# A minibinder for a DUF1871 family protein, side chain by side chain

Our target is a DUF1871 family protein from Planctomycetota: MSLLSRKDYDKAIKVVTGVIHRWDPYGLLAGGAPQEEFDSEIQSLVAQIPRIDSKTDAAHAVSRIFSSAFEAETFTVKKCRDVGNGLHAALVAAGIIEA

Our starting design is a helical minibinder of 94 residues: SILEELKELAEKEAKKVFELFRDKIKEAINEGDEEKLKKIKRKAFIIALDKFFEIVIENPDLFKTPEIIDIFKNFYLQYFWKLLEEYVEELKNQ

Co-folded model of the target and the binder:
Amino acid sequence: MSLLSRKDYDKAIKVVTGVIHRWDPYGLLAGGAPQEEFDSEIQSLVAQIPRIDSKTDAAHAVSRIFSSAFEAETFTVKKCRDVGNGLHAALVAAGIIEA
Amino acid sequence: SILEELKELAEKEAKKVFELFRDKIKEAINEGDEEKLKKIKRKAFIIALDKFFEIVIENPDLFKTPEIIDIFKNFYLQYFWKLLEEYVEELKNQ
Repeated sequence: MSLLSRKDYDKAIKVVTGVIHRWDPYGLLAGGAPQEEFDSEIQSLVAQIPRIDSKTDAAHAVSRIFSSAFEAETFTVKKCRDVGNGLHAALVAAGIIEA
Repeated sequence: SILEELKELAEKEAKKVFELFRDKIKEAINEGDEEKLKKIKRKAFIIALDKFFEIVIENPDLFKTPEIIDIFKNFYLQYFWKLLEEYVEELKNQ
């Protein structure tokens, strides 16, 4: 994965934002948190895109980033499998990574 | 009215949970530690969600329908978020 251009970065941010907002862990957005609630984690996920080659890589990236951000063990790789698969699929569909 | 009763309960219970975190929020702001503040607010909101489910379970005579539960959830979580943000803003303006 080469360094993302500004347009590629903006596209990646929008794609990852869509995945994370649909997932909405703990229902924070649904509960009234501002739309920027997950921006830090989203930016971290975008930075990891060069290391995401598979569904498993995506699940690990989500697991690591959210485990650290929430200081919680609830974000195991297993529990992040579905959102990780969705992230991988969304990145492939957007042409950001290859299948 | 039922709506007034739900709102009063929501505000009372949200404030109880908020008070558990008041000192921790103040500490994080006094230290200027924005990452600590963010994590405390997240923990506080998660605890508020746990308490919401407890309140519903413990009061079956009040929470007879999904519609009543949803109305209470909205009052409760919106008020809780309001308490957090207003207190943070108050402390940052001192």

Let's look at the site. A target loop from Tyr26 to Pro34 offers hydrophobic side chains and, around its glycines, accessible backbone. Beside it, a helical stretch carries the acidic Glu37 and Glu41, and another segment supplies Ala69, Phe70 and Glu71. The binder meets this surface with its second and third helices.

Every structure and binding outcome we discuss is computed, with nothing measured. A script chooses the substitutions, and each variant is built on the running best and compared with it.

## The acidic patch and its neighbors

We begin with binder Arg42 to Lys, on helix 2. The arginine forms salt bridges with target Glu37 and Glu41, hydrogen bonds to the Glu37 backbone and rests against Phe70. Predicted binding under this substitution is impaired. The variant has no reliable bound arrangement. Lysine keeps the charge, so arginine's reach and flat, hydrogen-bonding guanidinium group probably matter too.

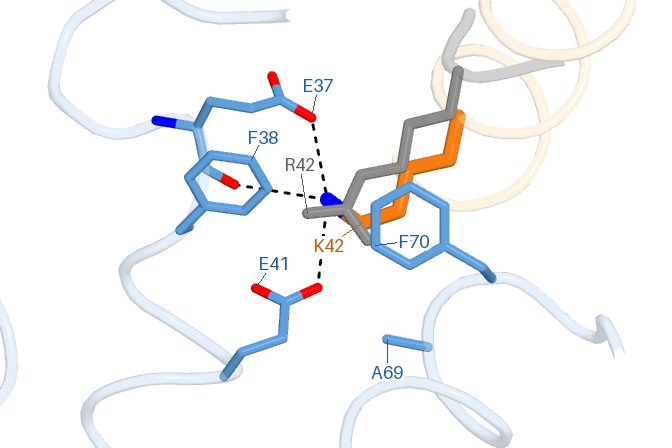
Binder Arg42 to Lys, with the old side chain gray, the new one orange, and target Glu37, Phe38, Glu41, Ala69 and Phe70 blue. The close-ups each come from a single predicted structure, whose polar contacts are dashed; the text goes by what most predictions agree on, which may be fewer bonds.

One turn away, we change binder Lys38 to Tyr, replacing a salt bridge partner of target Glu41. The predicted outcome, against the running best, is a loss. The binder cannot be placed with confidence, but removing a positive charge beside an acidic patch is a plausible cause.

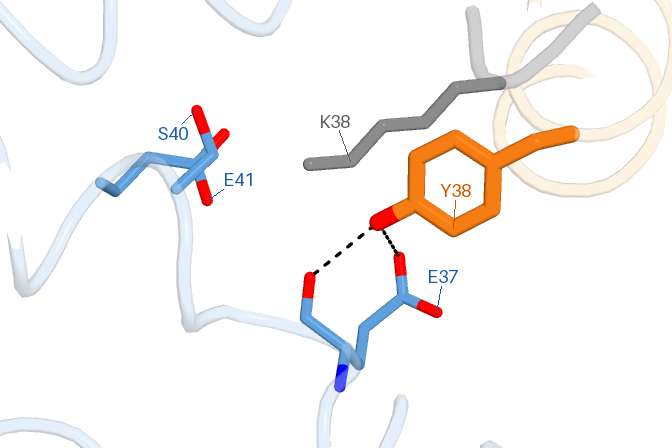
Binder Lys38 to Tyr, with target Glu37, Ser40 and Glu41.

Now we pair Arg42 to Gln with Leu49 to Phe. The arginine holds target Glu37 and Glu41, while the leucine, farther along helix 2, only grazes target Tyr26. The computed result is much weaker binding. No dependable complex emerges. Glutamine cannot form salt bridges, which may explain it, though the bulkier phenylalanine could contribute.

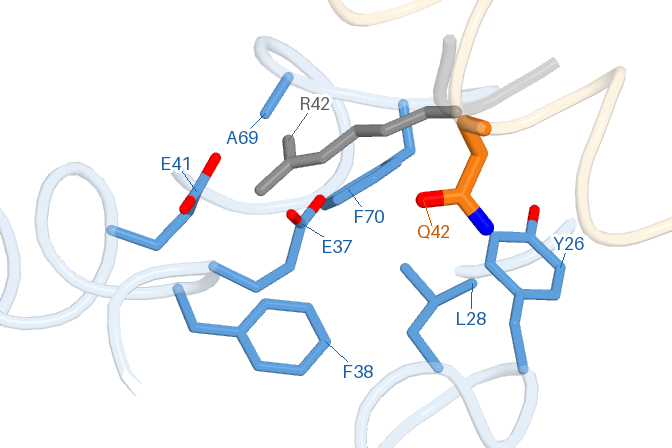
Binder Arg42 to Gln, with target residues including Glu37, Glu41 and Phe70.

Next come Arg42 to Val and Phe45 to Leu. Alongside the arginine's acidic contacts, binder Phe45 lies against target Leu28 and Gly31. Compared with the running best, the pair produces far looser predicted binding. The placement is again uncertain. Both side chains shrink and a charge disappears, so both the acidic patch and the loop may lose their partners. We still hold the starting design.

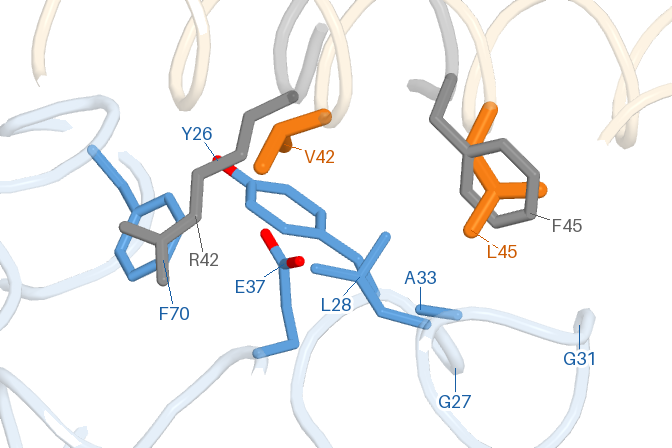
Binder Arg42 to Val and Phe45 to Leu, with target residues including Leu28, Gly31, Glu37 and Phe70.

## The glycine-rich loop

Consider Lys51 to Arg with Gln78 to Arg. Binder Lys51 has no steady target contact, and Gln78, on helix 3, brushes target Gly31. In the prediction, this change seems to help. Arg78 hydrogen bonds to the backbone of target Ala30. Binder Lys38, Phe45 and Trp81 gain packing against target Glu37, Gly27 and Leu28, respectively, while binder Leu77 eases off target Gly31. A long hydrogen-bond donor plausibly suits the loop's exposed carbonyls, although neither substitution is tested alone. Both go forward in the new running best.

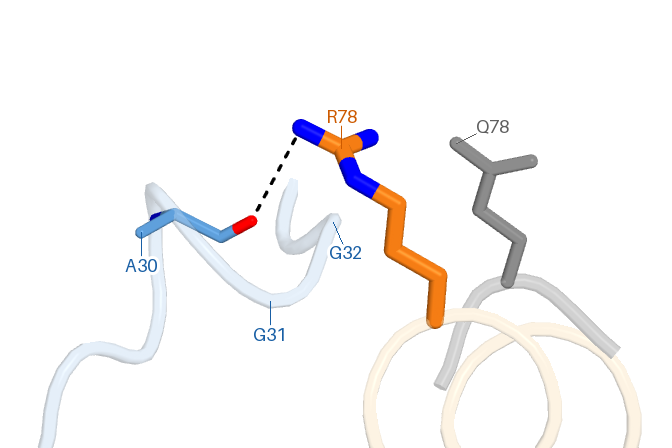
Binder Gln78 to Arg, with target Ala30, Gly31 and Gly32.

On that design, we try Phe45 to Leu and Leu77 to Tyr. The phenylalanine covers target Gly27, Leu28 and Gly31, and binder Leu77 just reaches Gly31. Predicted binding is severely impaired. Tyr77 packs against Gly31, but Leu45 retains only Leu28. Binder Lys38 loses its packing and backbone hydrogen bond with target Glu37, and Arg78 its bond to target Ala30. A flat ring at position 45 may cover glycines better than a branched chain, though the tyrosine could also disturb the fit.

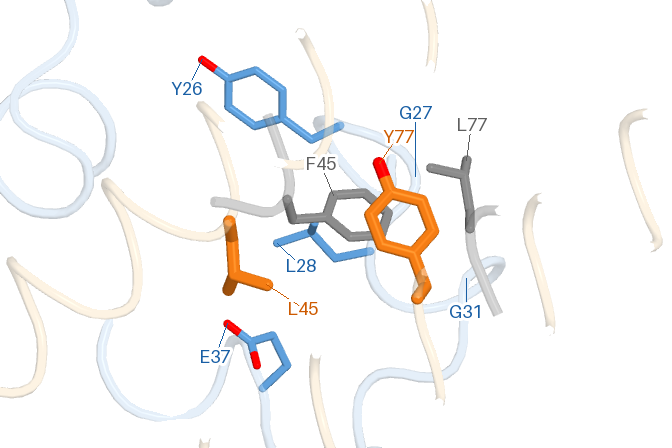
Binder Phe45 to Leu and Leu77 to Tyr, with target Tyr26, Gly27, Leu28, Gly31 and Glu37.

## Along the face of helix 2

Binder Ile46 sits against target Tyr26 and Phe70, and we change Ile46 to Leu. With the running best as our reference, the predicted outcome is a loss. Leucine keeps Tyr26 but gives up Phe70. These side chains are the same size, so the position of the branch probably determines whether both rings are reached.

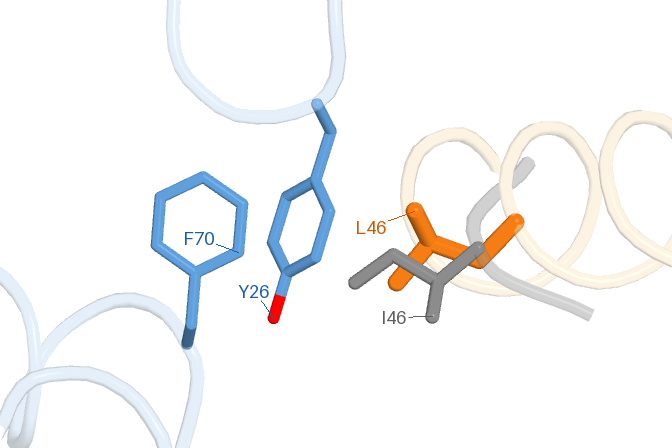
Binder Ile46 to Leu, with target Tyr26 and Phe70.

What about Lys39 to Arg? This binder lysine lies against target Glu71 and forms a salt bridge with it. Here we compute weaker binding. Yet arginine keeps those interactions and adds packing and a backbone hydrogen bond with target Ala69. The contacts do not explain this result.

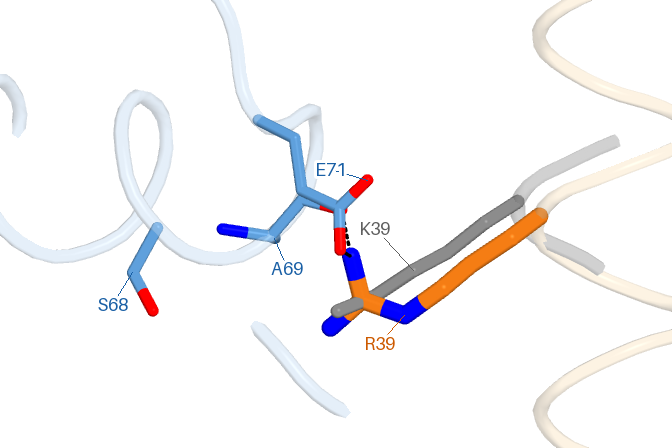
Binder Lys39 to Arg, with target Ser68, Ala69 and Glu71.

We move to Lys39 to Asn with Arg42 to Asn. The lysine pairs with target Glu71, and the arginine with target Glu37 and Glu41. Together the substitutions produce far looser modelled binding than the running best. There is no trustworthy arrangement to inspect, but short, neutral amides are presumably poor replacements for long, positive side chains facing glutamates.

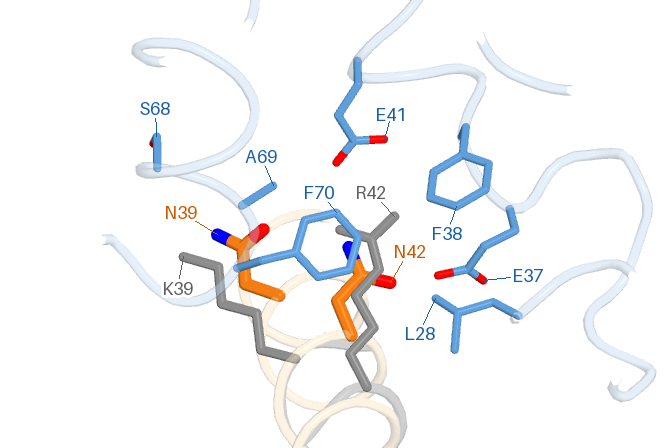
Binder Lys39 to Asn and Arg42 to Asn, with target residues including Glu37, Glu41, Ala69 and Phe70.

Now take Arg42 to Tyr and Ile46 to Ala. Both original residues touch target Phe70, with the arginine also engaging the acidic patch and the isoleucine target Tyr26. This change seems to hurt predicted binding badly. How the variant would sit is unclear. Tyrosine lacks the charge and alanine the bulk, and either could be costly.

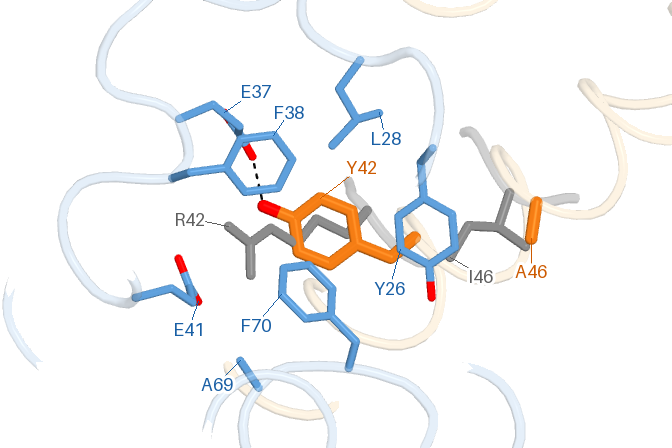
Binder Arg42 to Tyr and Ile46 to Ala, with target residues including Tyr26, Glu37, Glu41 and Phe70.

Another variant combines Arg42 to Met and Arg78 to Ser, replacing the arginines that meet the target's acidic patch and Ala30 backbone. Binding is expected to be greatly impaired. The model settles on no convincing complex. Methionine offers length without charge, and serine is probably too short to reach the loop, but we cannot separate their effects.

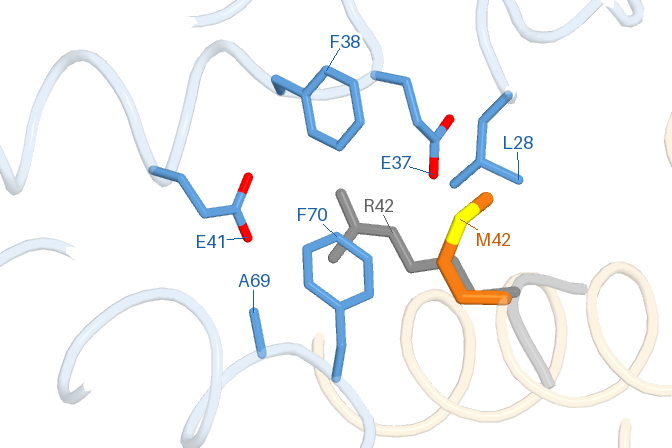
Binder Arg42 to Met, with target residues including Glu37, Glu41 and Phe70.

Next is Lys39 to Arg with Phe45 to Val. The lysine meets target Glu71, and the ring spans target Gly27, Leu28 and Gly31. The computed outcome, relative to the running best, is a loss. Arg39 keeps the salt bridge, while Val45 holds only Leu28. Binder Trp81 picks up target Gly31, but Arg78 loses its bond to target Ala30. Poorer loop coverage may contribute, though remember that Lys39 to Arg is unfavorable on its own.

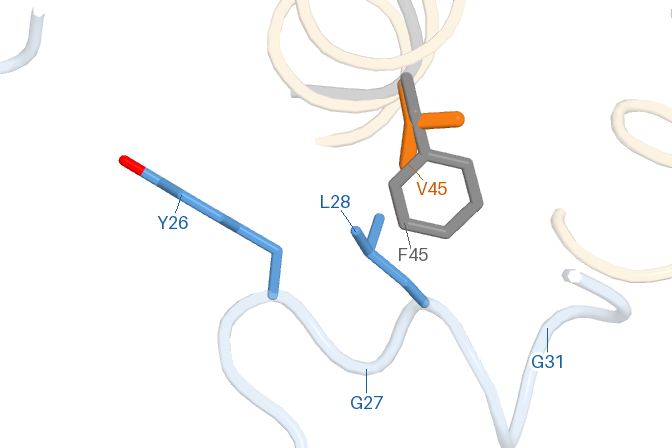
Binder Phe45 to Val, with target Tyr26, Gly27, Leu28 and Gly31.

Then we have Lys38 to Arg and Ile46 to Gln. The lysine rests on target Glu37 and bonds to its backbone, and the isoleucine touches target Tyr26 and Phe70. The pair produces looser predicted binding. Arg38 only skims Glu37 and Glu41, and Gln46 keeps Tyr26 alone. Binder Trp81 trades target Leu28 for Gly31, and Arg78 lets go of target Ala30. A polar amide probably suits the aromatic surface poorly, although either substitution could be responsible. The running best stays as it is.

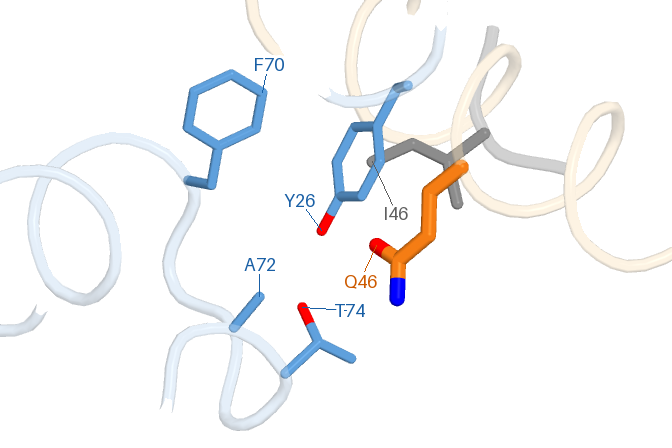
Binder Ile46 to Gln, with target Tyr26, Phe70, Ala72 and Thr74.

## The contact face and its surroundings

Over on helix 1, we change Glu11 to Lys, at a binder position with no lasting target contact. The change seems to help predicted binding. Lys11 makes no steady contact either, so the interface offers no direct explanation. Reversing a negative charge might improve long-range attraction to this acidic site. Lys11 joins Arg51 and Arg78 in the running best.

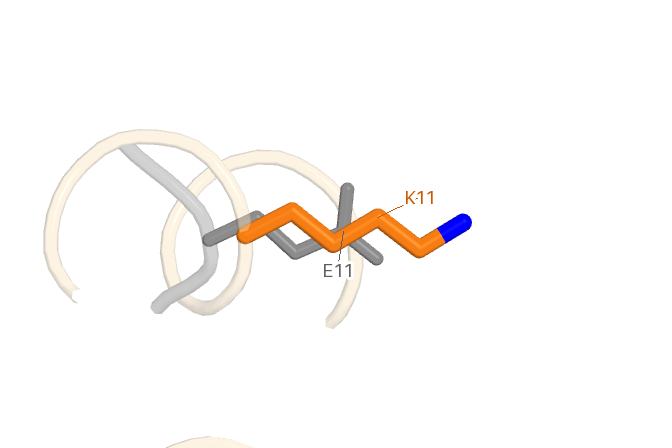
Binder Glu11 to Lys, with no target residue near enough to draw.

In this background we revisit Ile46 to Leu, with the isoleucine still against target Tyr26 and Phe70. Modelled binding is strongly impaired. Leucine again retains only Tyr26, which supports our reading that shape matters here. The contacts do not tell us why the penalty is larger this time.

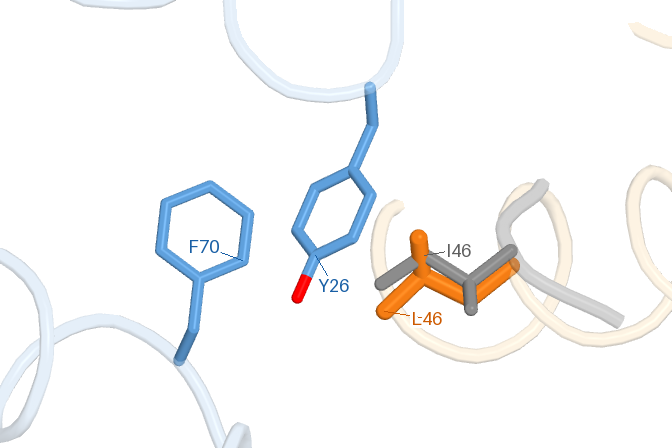
Binder Ile46 to Leu, with target Tyr26 and Phe70.

We also revisit Lys39 to Asn with Arg42 to Asn, where the original residues still form salt bridges to target Glu71, Glu37 and Glu41. Against the running best, the predicted outcome is a large loss. The binder sits differently, and neither asparagine keeps steady contact with the target. That suggests the original charged pair helps set the binder's orientation.

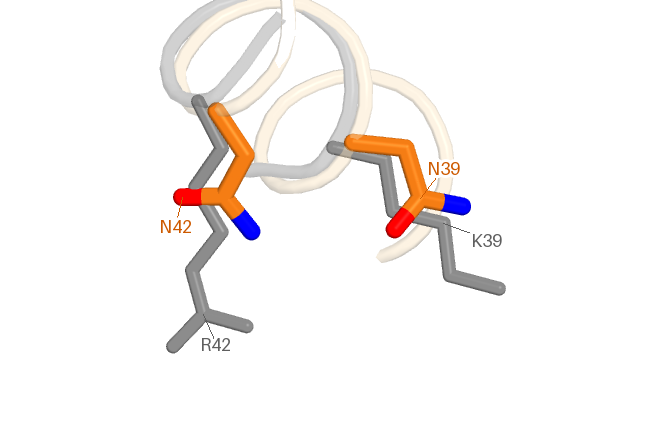
Binder Lys39 to Asn and Arg42 to Asn, with the old binder laid onto the new pose and no target residue near enough to draw.

Now consider Ile57 to Lys on helix 2 and Phe72 to Lys on helix 3. Neither binder residue has a steady target contact. The computed result is much tighter binding. The lysines make no steady contacts themselves, but the interface adjusts. Binder Phe45 gains packing with target Tyr26, binder Asn74 meets target Ala30, and the backbone of binder Arg78 hydrogen bonds to that of target Gly31. Meanwhile, binder Lys39 loses its salt bridge to target Glu71, and Trp81 its packing with target Leu28.

Added positive charge may favor the acidic site, or replacing hydrophobic residues may shift the helices against the loop. We cannot credit either lysine alone, and both enter the running best.

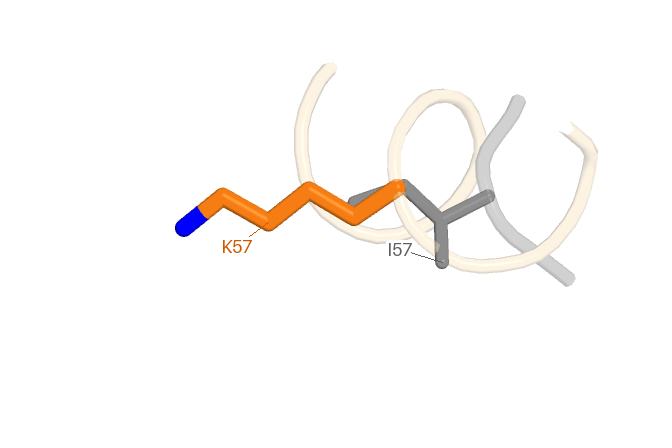
Binder Ile57 to Lys, with no target residue near enough to draw.

## The edges near target Tyr26 and Glu71

Binder Leu49 now rests against target Tyr26, and we try Leu49 to Met. Compared with the running best, it produces looser predicted binding. Methionine still meets Tyr26, but binder Asn74 leaves target Ala30, and the backbone bond between binder Arg78 and target Gly31 disappears. The more flexible side chain may support the fit against the loop less well.

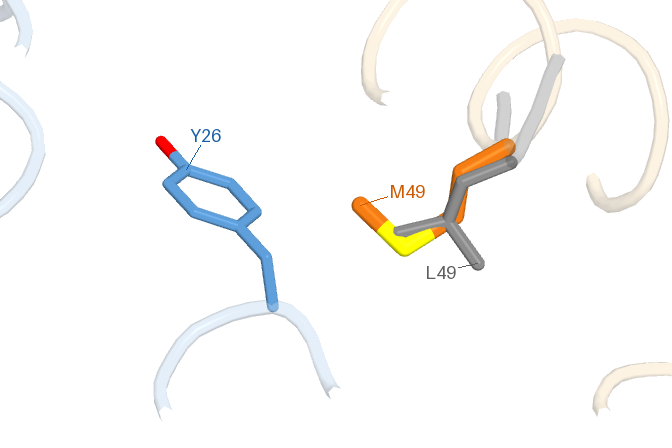
Binder Leu49 to Met, with target Tyr26.

At the other edge, we change Lys39 to Tyr. By now this binder lysine only lightly touches target Ser68, Ala69 and Glu71. In the prediction, the change seems to hurt. Tyrosine makes glancing contacts with target Ser40, Glu41 and Ala69. Lysine's charge may be useful even without a salt bridge, but arginine also fares worse here, so charge cannot be the whole explanation.

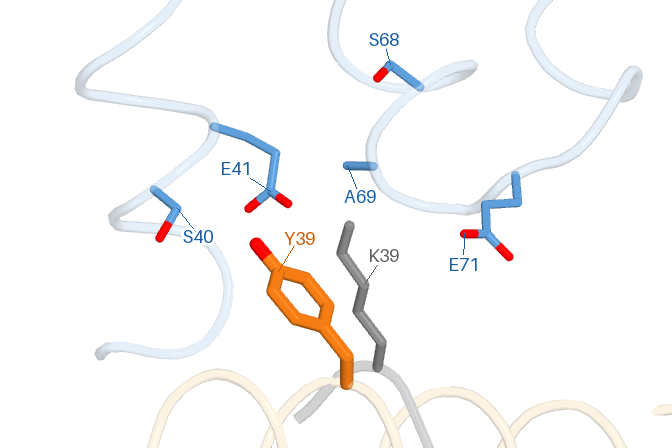
Binder Lys39 to Tyr, with target Ser40, Glu41, Ser68, Ala69 and Glu71.

## The whole interface

The overall best design carries Glu11 to Lys, Lys51 to Arg, Ile57 to Lys, Phe72 to Lys and Gln78 to Arg. It is predicted to bind far better than the start, and its interface is modelled with confidence.

Here is its sequence: SILEELKELAKKEAKKVFELFRDKIKEAINEGDEEKLKKIKRKAFIIALDRFFEIVKENPDLFKTPEIIDIKKNFYLRYFWKLLEEYVEELKNQ

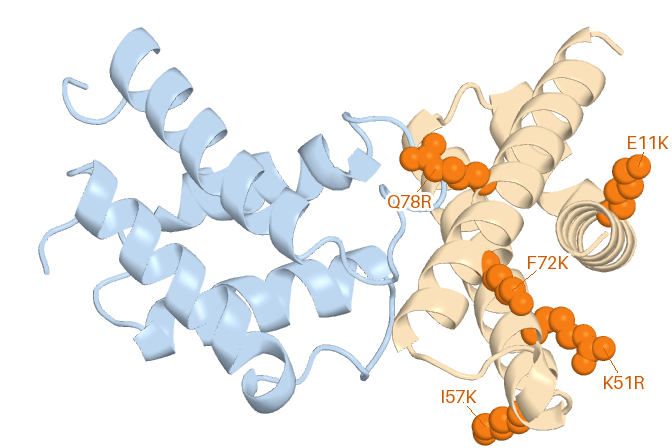
The final complex, with the target pale blue, the binder pale orange and the side chains that differ from the start as orange spheres.

So what does this target want? At its acidic patch, the predictions favor binder Arg42, joining target Glu37, Glu41 and Phe70. Every variant that replaces it fares worse, even with lysine. Lysines surround it at binder positions 38, 39 and 43, although Lys43, which pairs with target Glu71, is never varied.

On the hydrophobic surface, they favor an aromatic ring at binder position 45 across the loop, isoleucine at 46 against target Tyr26 and Phe70, and leucine at 49 against Tyr26. From helix 3, Arg78 bonds to the loop's backbone. Two untested binder residues accompany it: Asn74 against target Ala30, and Trp81 along target Gly32, Ala33 and Pro34, with a hydrogen bond to the Gly32 backbone.

Away from direct contact, the predictions favor variants with added positive charge, though the reason remains an inference. They argue against neutralizing the side chains that face the glutamates, shrinking the hydrophobic ones at the center, or assuming that a conservative substitution at this interface is harmless.